# Redesigning a minibinder against a tail protein from a viral metagenome

Target, a tail protein from a viral metagenome (possibly a single domain of it): MSFDKKQITDFTERILKRSGMYSHEALDQMLKTLAQESHFGTYLYQRGGGPAKGPWQVEVGNEKDIWKNYLTGQSELVAAIKEITGVTGPNPDALEGDLRYNLIMARITYRRKRPRLPPVGATIEQAHYWKKHYNTFAGKGTIEEFIANSKKYLGV

Starting binder: MFLSKETLNNMKEVYNAYKKGEKPKKEVLEKVKKMVDFVKGLLEEGELEIDEEDKKMIKELIKMLEQ

The two are predicted to dock like this:
Amino acid sequence: MSFDKKQITDFTERILKRSGMYSHEALDQMLKTLAQESHFGTYLYQRGGGPAKGPWQVEVGNEKDIWKNYLTGQSELVAAIKEITGVTGPNPDALEGDLRYNLIMARITYRRKRPRLPPVGATIEQAHYWKKHYNTFAGKGTIEEFIANSKKYLGV
Amino acid sequence: MFLSKETLNNMKEVYNAYKKGEKPKKEVLEKVKKMVDFVKGLLEEGELEIDEEDKKMIKELIKMLEQ
């Protein structure tokens, strides 16, 4: 059982806008990442054990690094995270259990990277962007899987 | 970062049309325009993984499109 496409699209757009991290490119990339990482919300944590949490499969180590090395310079974003989720520091329970927080941390994983996101609809470039900047330590996902899951869950 | 073969071919098509003083196909030009900001960002960060001949063509194409 995966997320309803319309509802999760509306949710993702709303949270990205509330956190100040919205763009058409960000929305498209985040939905395709969701399709790849959890088969569009089919599971909430890494099956077989491991550090990845929530439907966007954010690793607890990545969460810690974001708070320590990125968010310390991002006072407006930190304020938005607190306003939206109540979270003020690394919180693996929220990473798994608060869909808003899981999405925000996933979006920051991309946002802290210098190259801008590929354009909407450029699924091959988006798959390569995901592979280089998102699927780093878990390492086993492939470009072909990303493209196939994007088609399966989003029709693209 | 890798560019799809379709993206690279579309850029070459638009570039070649402009070099001949011709109008590129509107559909192809619009696809290239959508990619320009992303590709420009890759060039600025030194992350575009492409041979030097194509990289030079892309840089010139971006200048043509910004006029």

Every structure and binding outcome here comes from a prediction model, and none has been measured in an experiment.

## Round 1: S4Y

The binder's Ser4 sits in the N-terminal loop, resting against the target's Ile124 and hydrogen bonding to its Glu125 through both backbone and side chain. With tyrosine here, the design ranks lower than the start, which remains the current lead.

Tyr4 keeps the Ile124 contact and the backbone bond but loses the side-chain bond, probably because its hydroxyl sits too far out. Elsewhere, the binder's Met35 picks up the target's Ala122, while its Leu42 and Glu45 leave the target's Pro115.

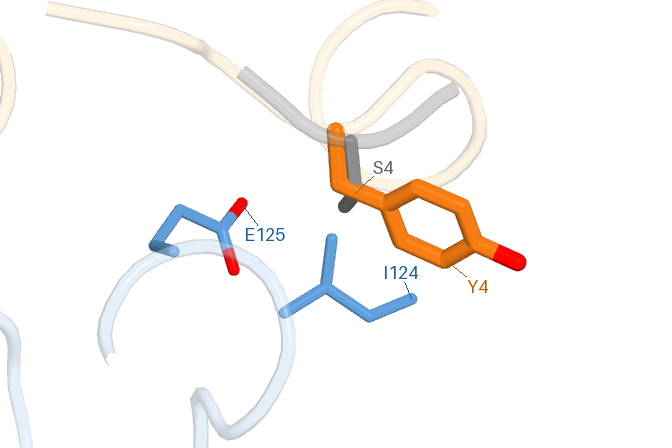
S4Y beside the target's Ile124 and Glu125, with the old side chain in gray, the new one in orange and target residues in blue. Throughout, dashed lines are the polar contacts of just the one model drawn; the discussion ignores those that don't recur across predictions.

## Round 2: F38A

Phe38, on the binder's second helix, lies against the target's Leu117, Pro118, Pro119 and Glu125. Cutting it back to alanine makes the design far less likely to bind, by the model.

The binder no longer has a reliable placement. A methyl group presumably cannot cover the nonpolar stretch of target loop that the ring did.

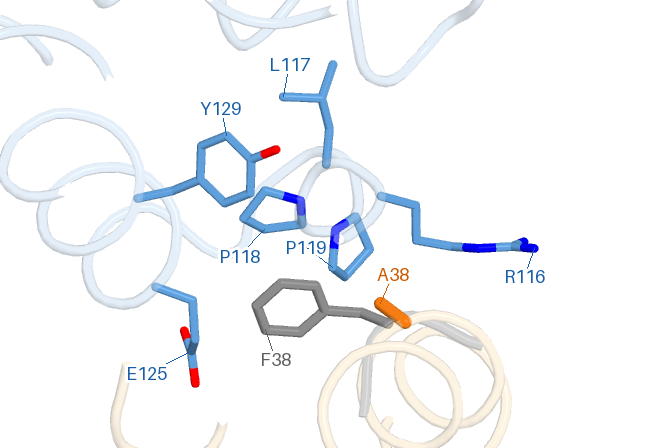
F38A laid onto the earlier design's pose, with the target's Arg116 to Pro119, Glu125 and Tyr129.

## Round 3: S4D

Aspartate replaces the binder's Ser4, the neighbor of the target's Ile124 and hydrogen-bond partner of its Glu125. The variant comes out behind in the prediction.

The Ile124 contact and backbone bond survive, but the side-chain bond again disappears. Asp4 also brings a negative charge close to Glu125, which likely adds repulsion.

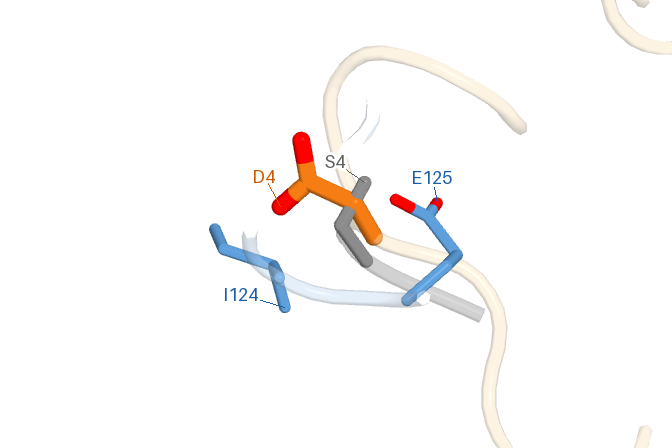
S4D with the target's Ile124 and Glu125.

## Round 4: M1Q

The binder's first residue, Met1, leans on the target's His128 and Tyr129. Swapping it for glutamine is expected to reduce affinity.

Gln1 only grazes His128, and the binder's Glu47 loses touch with the target's Pro115. Glutamine is about as long as methionine, but its polar amide is probably a poorer match for those rings than a thioether.

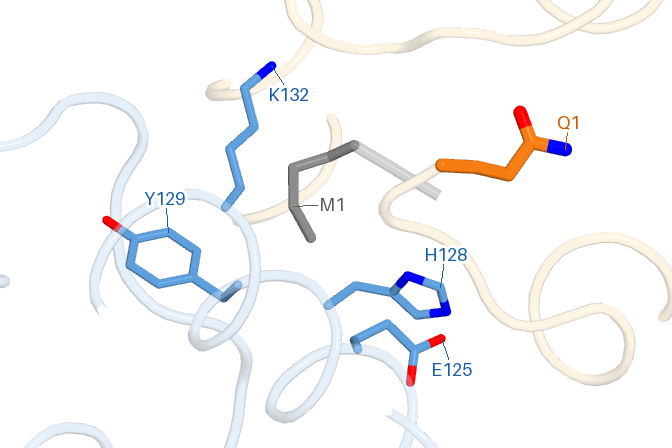
M1Q with the target's Glu125, His128, Tyr129 and Lys132.

## Round 5: M1Y

Tyrosine now takes the place of the binder's Met1 against the target's His128 and Tyr129. This design ranks far below the current lead.

The model cannot dock it with any certainty. Stacking with the target's rings might seem plausible, but the site may need a slender chain that can bend to fit.

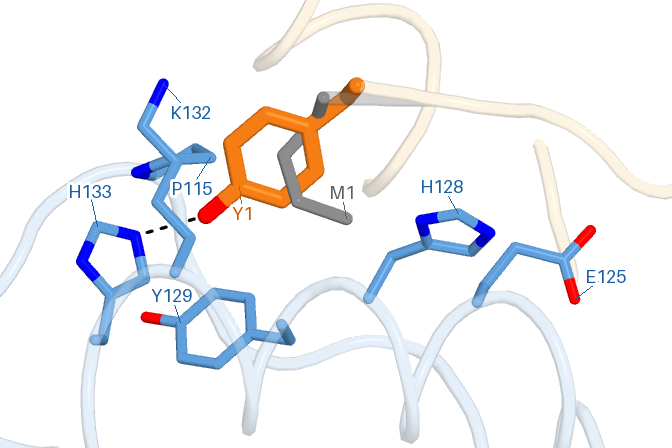
M1Y with the target's Pro115, Glu125, His128, Tyr129, Lys132 and His133.

## Round 6: E45K

Glu45, on the binder's second helix, touches the target's Arg114 and Pro115 and forms a salt bridge with the arginine. With lysine in its place, the design is less likely to bind, by the model.

Its position on the target becomes uncertain. The likely cause is that the swap removes Arg114's acidic partner and offers a positive charge instead.

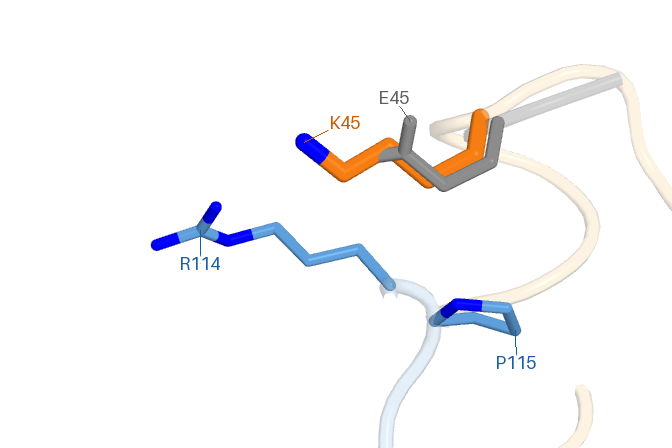
E45K with the target's Arg114 and Pro115.

## Round 7: E47R

In the loop after that helix, the binder's Glu47 contacts the target's Pro115 and makes a salt bridge with its Lys132. An arginine here comes out far behind in the prediction.

No dependable binding mode emerges. As with E45K, an attractive charge pair has probably become a repulsive one.

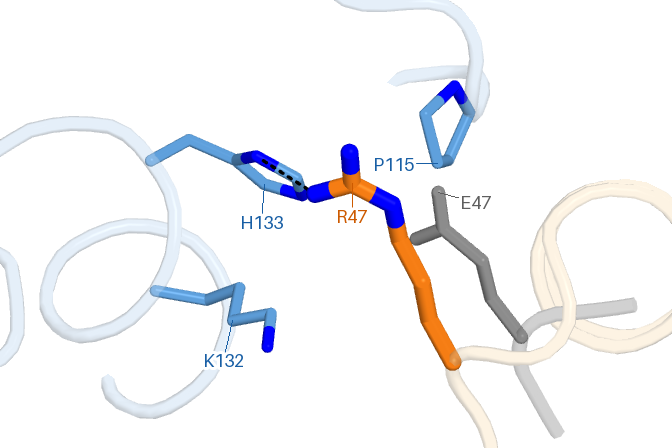
E47R with the target's Pro115, Lys132 and His133.

## Round 8: M1R

This swap puts arginine where the binder's Met1 meets the target's His128 and Tyr129. It is expected to reduce affinity sharply.

The model fails to settle on a complex. Arginine is flexible, but its bulky, charged tip may suit the rings poorly and could be repelled by the target's nearby Lys132.

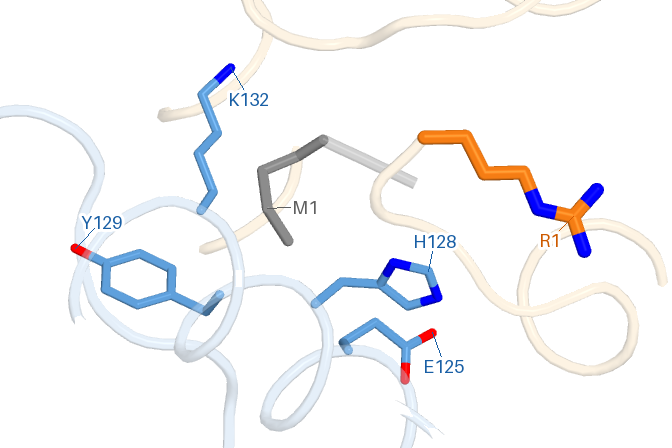
M1R laid onto the earlier design's pose, with the target's Glu125, His128, Tyr129 and Lys132.

## Round 9: F38N

Asparagine replaces the binder's Phe38, whose ring covers the target's Leu117 to Pro119 and touches Glu125. The design ranks much lower than the current lead.

As with alanine, the docking is unreliable. Both results suggest that this patch needs a broad nonpolar face, which a short amide cannot supply.

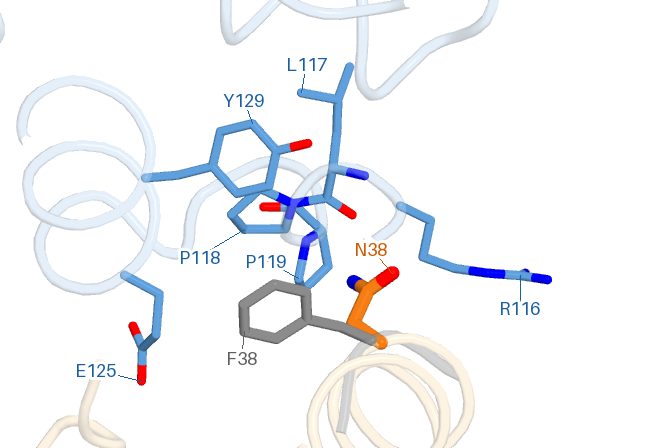
F38N laid onto the earlier design's pose, with the target's Arg116 to Pro119, Glu125 and Tyr129.

## Round 10: D37P

Asp37, on the binder's second helix, rests against the target's Arg116 without forming a salt bridge. Proline here comes out about level in the prediction and is not kept.

Pro37 still touches Arg116, although the binder's Glu47 slips off the target's Pro115. The acid apparently contributes little, and the model tolerates proline despite its tendency to disturb helices.

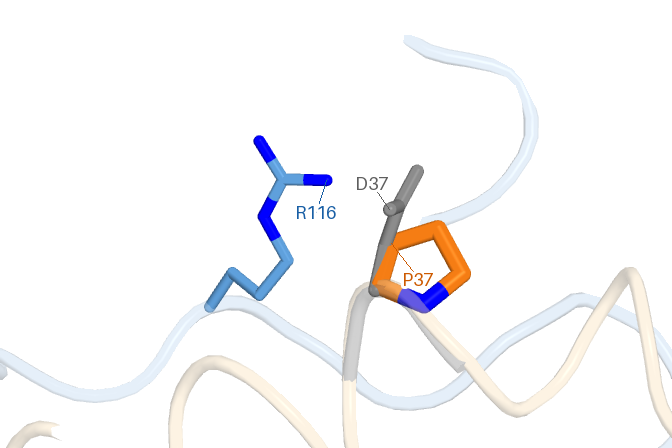
D37P with the target's Arg116.

## Round 11: L3R

Leu3, in the binder's N-terminal loop, makes only glancing contact with the target's Glu125. Changing it to arginine leaves the design much less likely to bind, by the model.

Although arginine could in principle pair with Glu125, no convincing complex forms. The original contacts do not explain so large a drop; perhaps leucine helps hold the binder's own loop in place.

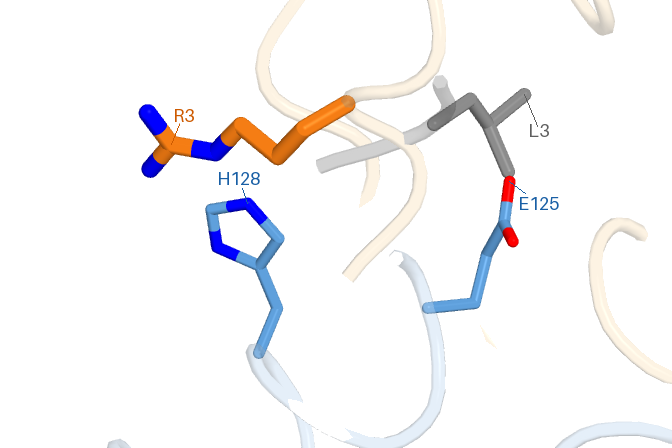
L3R with the target's Glu125 and His128.

## Round 12: S4H

Histidine goes in for the binder's Ser4, which touches the target's Ile124 and hydrogen bonds to Glu125. The variant ranks below the current lead, still the starting design.

His4 retains the Ile124 contact and backbone bond, and the binder's Met1 and Met35 gain contacts with the target's Glu125 and Ala122, respectively. Yet like tyrosine and aspartate, histidine loses the side-chain bond to Glu125, making that the likely common cause.

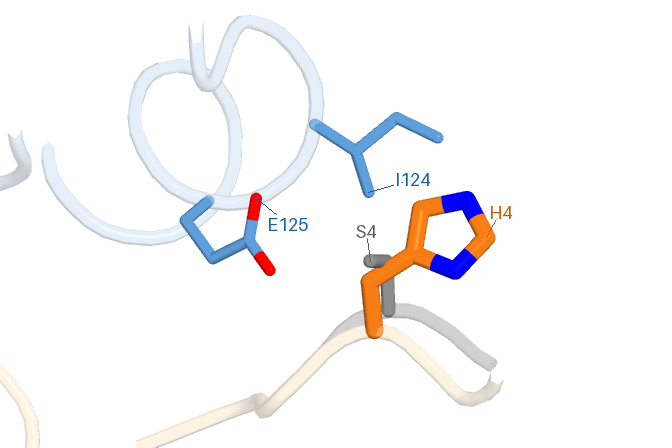
S4H with the target's Ile124 and Glu125.

## Round 13: F38Y

This swap adds a hydroxyl to the binder's Phe38, the ring against the target's Leu117, Pro118, Pro119 and Glu125. The design comes out ahead in the prediction and becomes the current lead.

Tyr38 keeps all those contacts and also reaches the target's Pro115 and Tyr129, while the binder's Glu47 gives up Pro115. No new hydrogen bond appears, so the gain probably comes from filling the site more fully while preserving the ring that alanine and asparagine lacked.

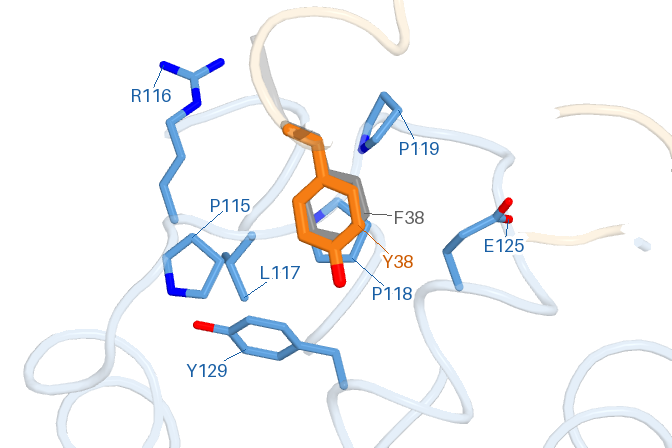
F38Y with the target's Pro115 to Pro119, Glu125 and Tyr129.

## Round 14: I50V

Ile50 lies in a binder loop and has no lasting contact with the target. Shortening it to valine is expected to enhance affinity, and the current lead now carries F38Y and I50V.

Val50 also stays clear of the target, and the only interface change is that the binder's Phe2 drops a contact with the target's Ile124. That does not explain the gain, which may arise within the binder's own fold.

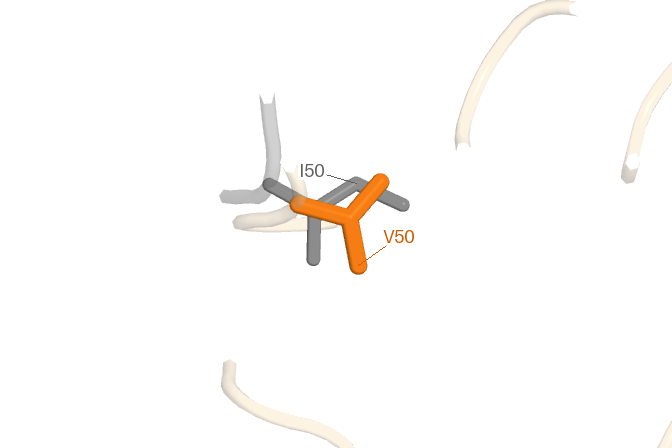
I50V, with no target residue close enough to be drawn.

## Round 15: K34S

Lys34, on the binder's second helix, just brushes the target's Pro119. With serine there the ranking is essentially unchanged, and the current lead keeps its lysine.

Ser34 brushes Pro119 too, and the binder's Glu47 loses some close contact with the target's Lys132. Neither length nor charge seems to matter much at this peripheral position.

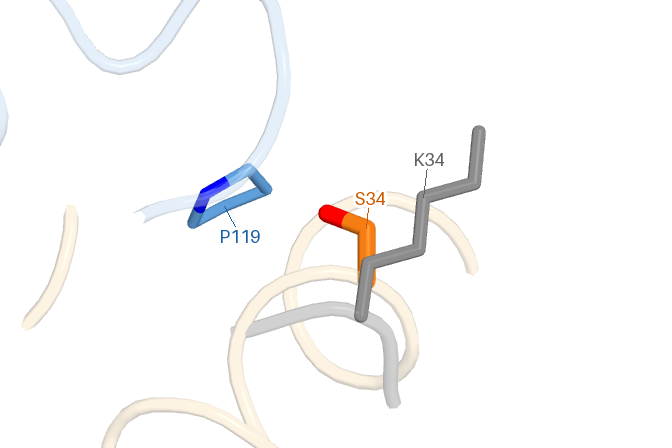
K34S with the target's Pro119.

## Round 16: L42Y

Leu42, a helical turn beyond the binder's Tyr38, sits against the target's Pro115. Tyrosine here falls far behind the current lead in the prediction.

Tyr42 leaves Pro115 and merely skims the target's Tyr129 and His133, while the binder's Met1 loses the target's His128, Tyr129 and Lys132. The binder's Phe2, Lys34 and Tyr38 gain contacts with the target's Ile124, Pro119 and Arg116, respectively, without making up the difference. The larger ring probably crowds Met1 out of its site.

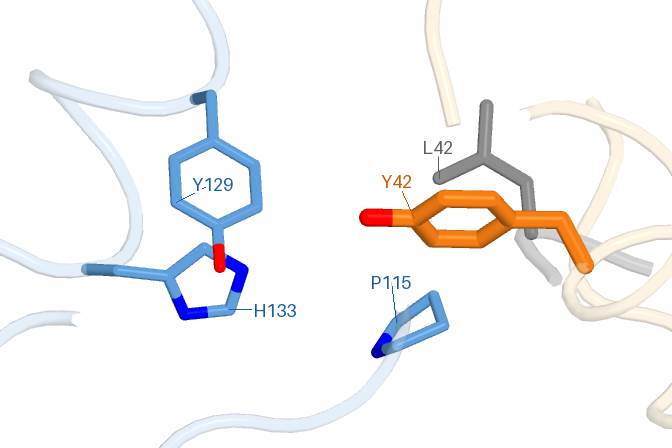
L42Y with the target's Pro115, Tyr129 and His133.

## Round 17: M35L

The binder's Met35, also on the second helix, contacts the target's Pro119 and Glu125. Exchanging it for leucine is expected to reduce affinity greatly.

Leu35 touches the same residues, but the binder's Tyr38 trades the target's Pro115 for Arg116, and the binder's Glu45 also leaves Pro115. A branched side chain may shift how the helix sits, though these modest changes hardly account for the size of the loss.

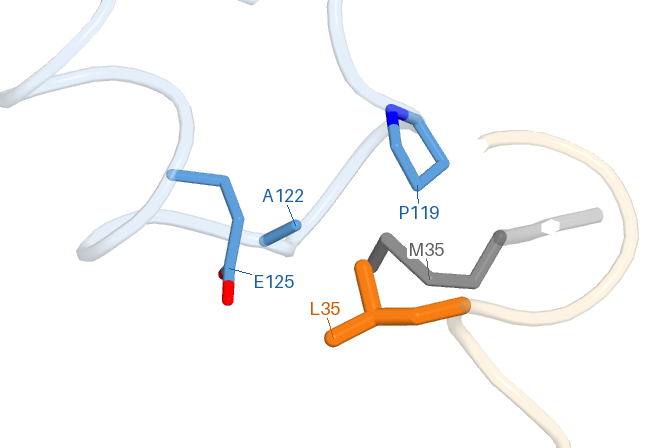
M35L with the target's Pro119, Ala122 and Glu125.

## Round 18: F2P

Phe2, in the binder's N-terminal loop, lies against the target's His128. With proline instead, the design is far more likely to bind, by the model, and takes over as the current lead, retaining F38Y and I50V.

Pro2 keeps the His128 contact, and the binder's Glu45 lets go of the target's Pro115. With no contact gained, the explanation may lie in the backbone: proline could stiffen the loop that presents Met1 and Ser4 to the target.

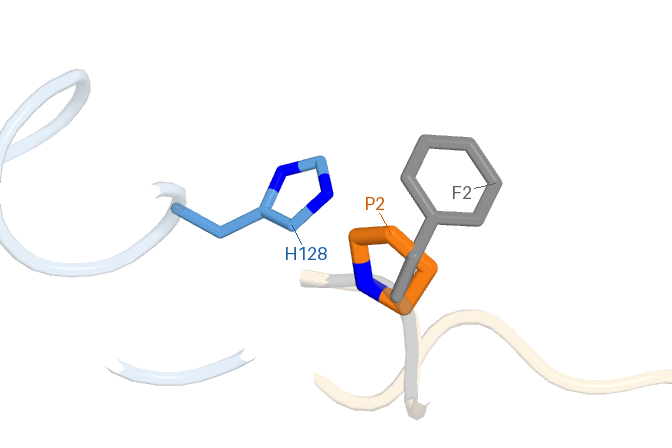
F2P with the target's His128.

## Round 19: E45A

In the current lead, the binder's Glu45 still touches the target's Arg114, though without the earlier salt bridge. Trimming it to alanine gives a design that ranks lower, so glutamate stays.

Ala45 makes no consistent contact with the target. Together with E45K, this suggests that a long, acidic side chain beside Arg114 is useful even without a fixed ion pair.

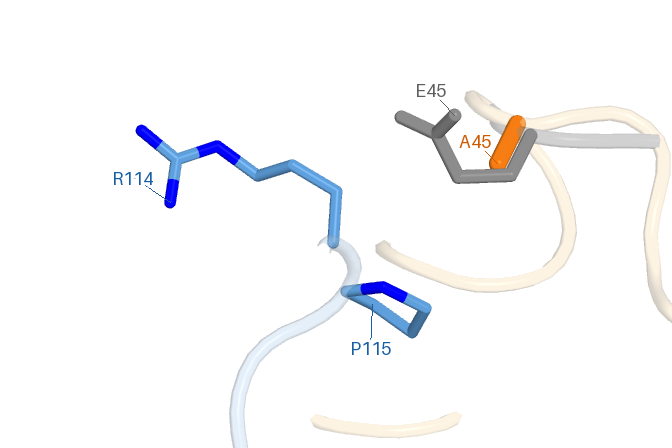
E45A with the target's Arg114 and Pro115.

## The final design: F2P, F38Y and I50V

The best design of the run carries these three swaps. It ranks far above the start, and the model is confident of its interface.

Final binder: MPLSKETLNNMKEVYNAYKKGEKPKKEVLEKVKKMVDYVKGLLEEGELEVDEEDKKMIKELIKMLEQ

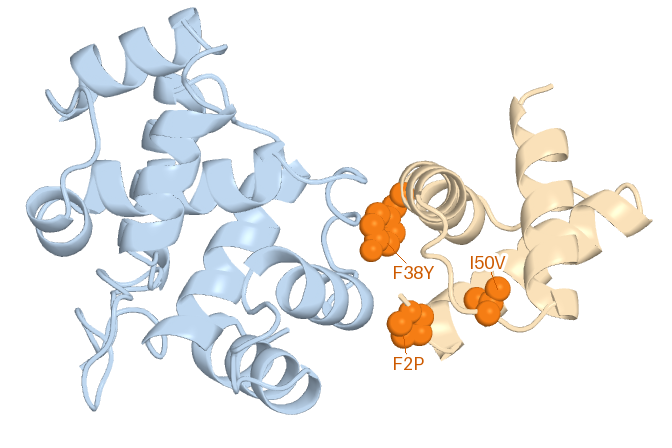
The whole final complex, with the target in pale blue, the binder in pale orange and the side chains that differ from the start as orange spheres.

## What this target wants from a binder

The predictions favor an aromatic ring at binder position 38, covering the target's Pro115, Leu117, Pro118 and Pro119 and reaching Glu125 and Tyr129. Tyrosine does best, while alanine and asparagine do very poorly. Beside it, the model prefers methionine at 35 against the target's Pro119 and Glu125, and leucine at 42 against its Pro115.

Along the target's helix, the predictions favor a flexible, nonpolar methionine at binder position 1, against His128, Tyr129 and Lys132, followed by proline against His128. The target's Glu125 takes hydrogen bonds from the small hydroxyl-bearing residues Ser4 and Thr7 of the binder, though Thr7 was never varied. Glutamates at binder positions 45 and 47 suit the target's Arg114 and Lys132. Valine is preferred at 50, away from the interface, while positions 34 and 37 tolerate the one swap tried at each.

The model argues against positive charges at binder positions 1, 3, 45 and 47, an acid or a ring at 4, and tyrosine at 1 or 42. Even swaps that look mild, such as M1Q and M35L, are predicted to weaken binding.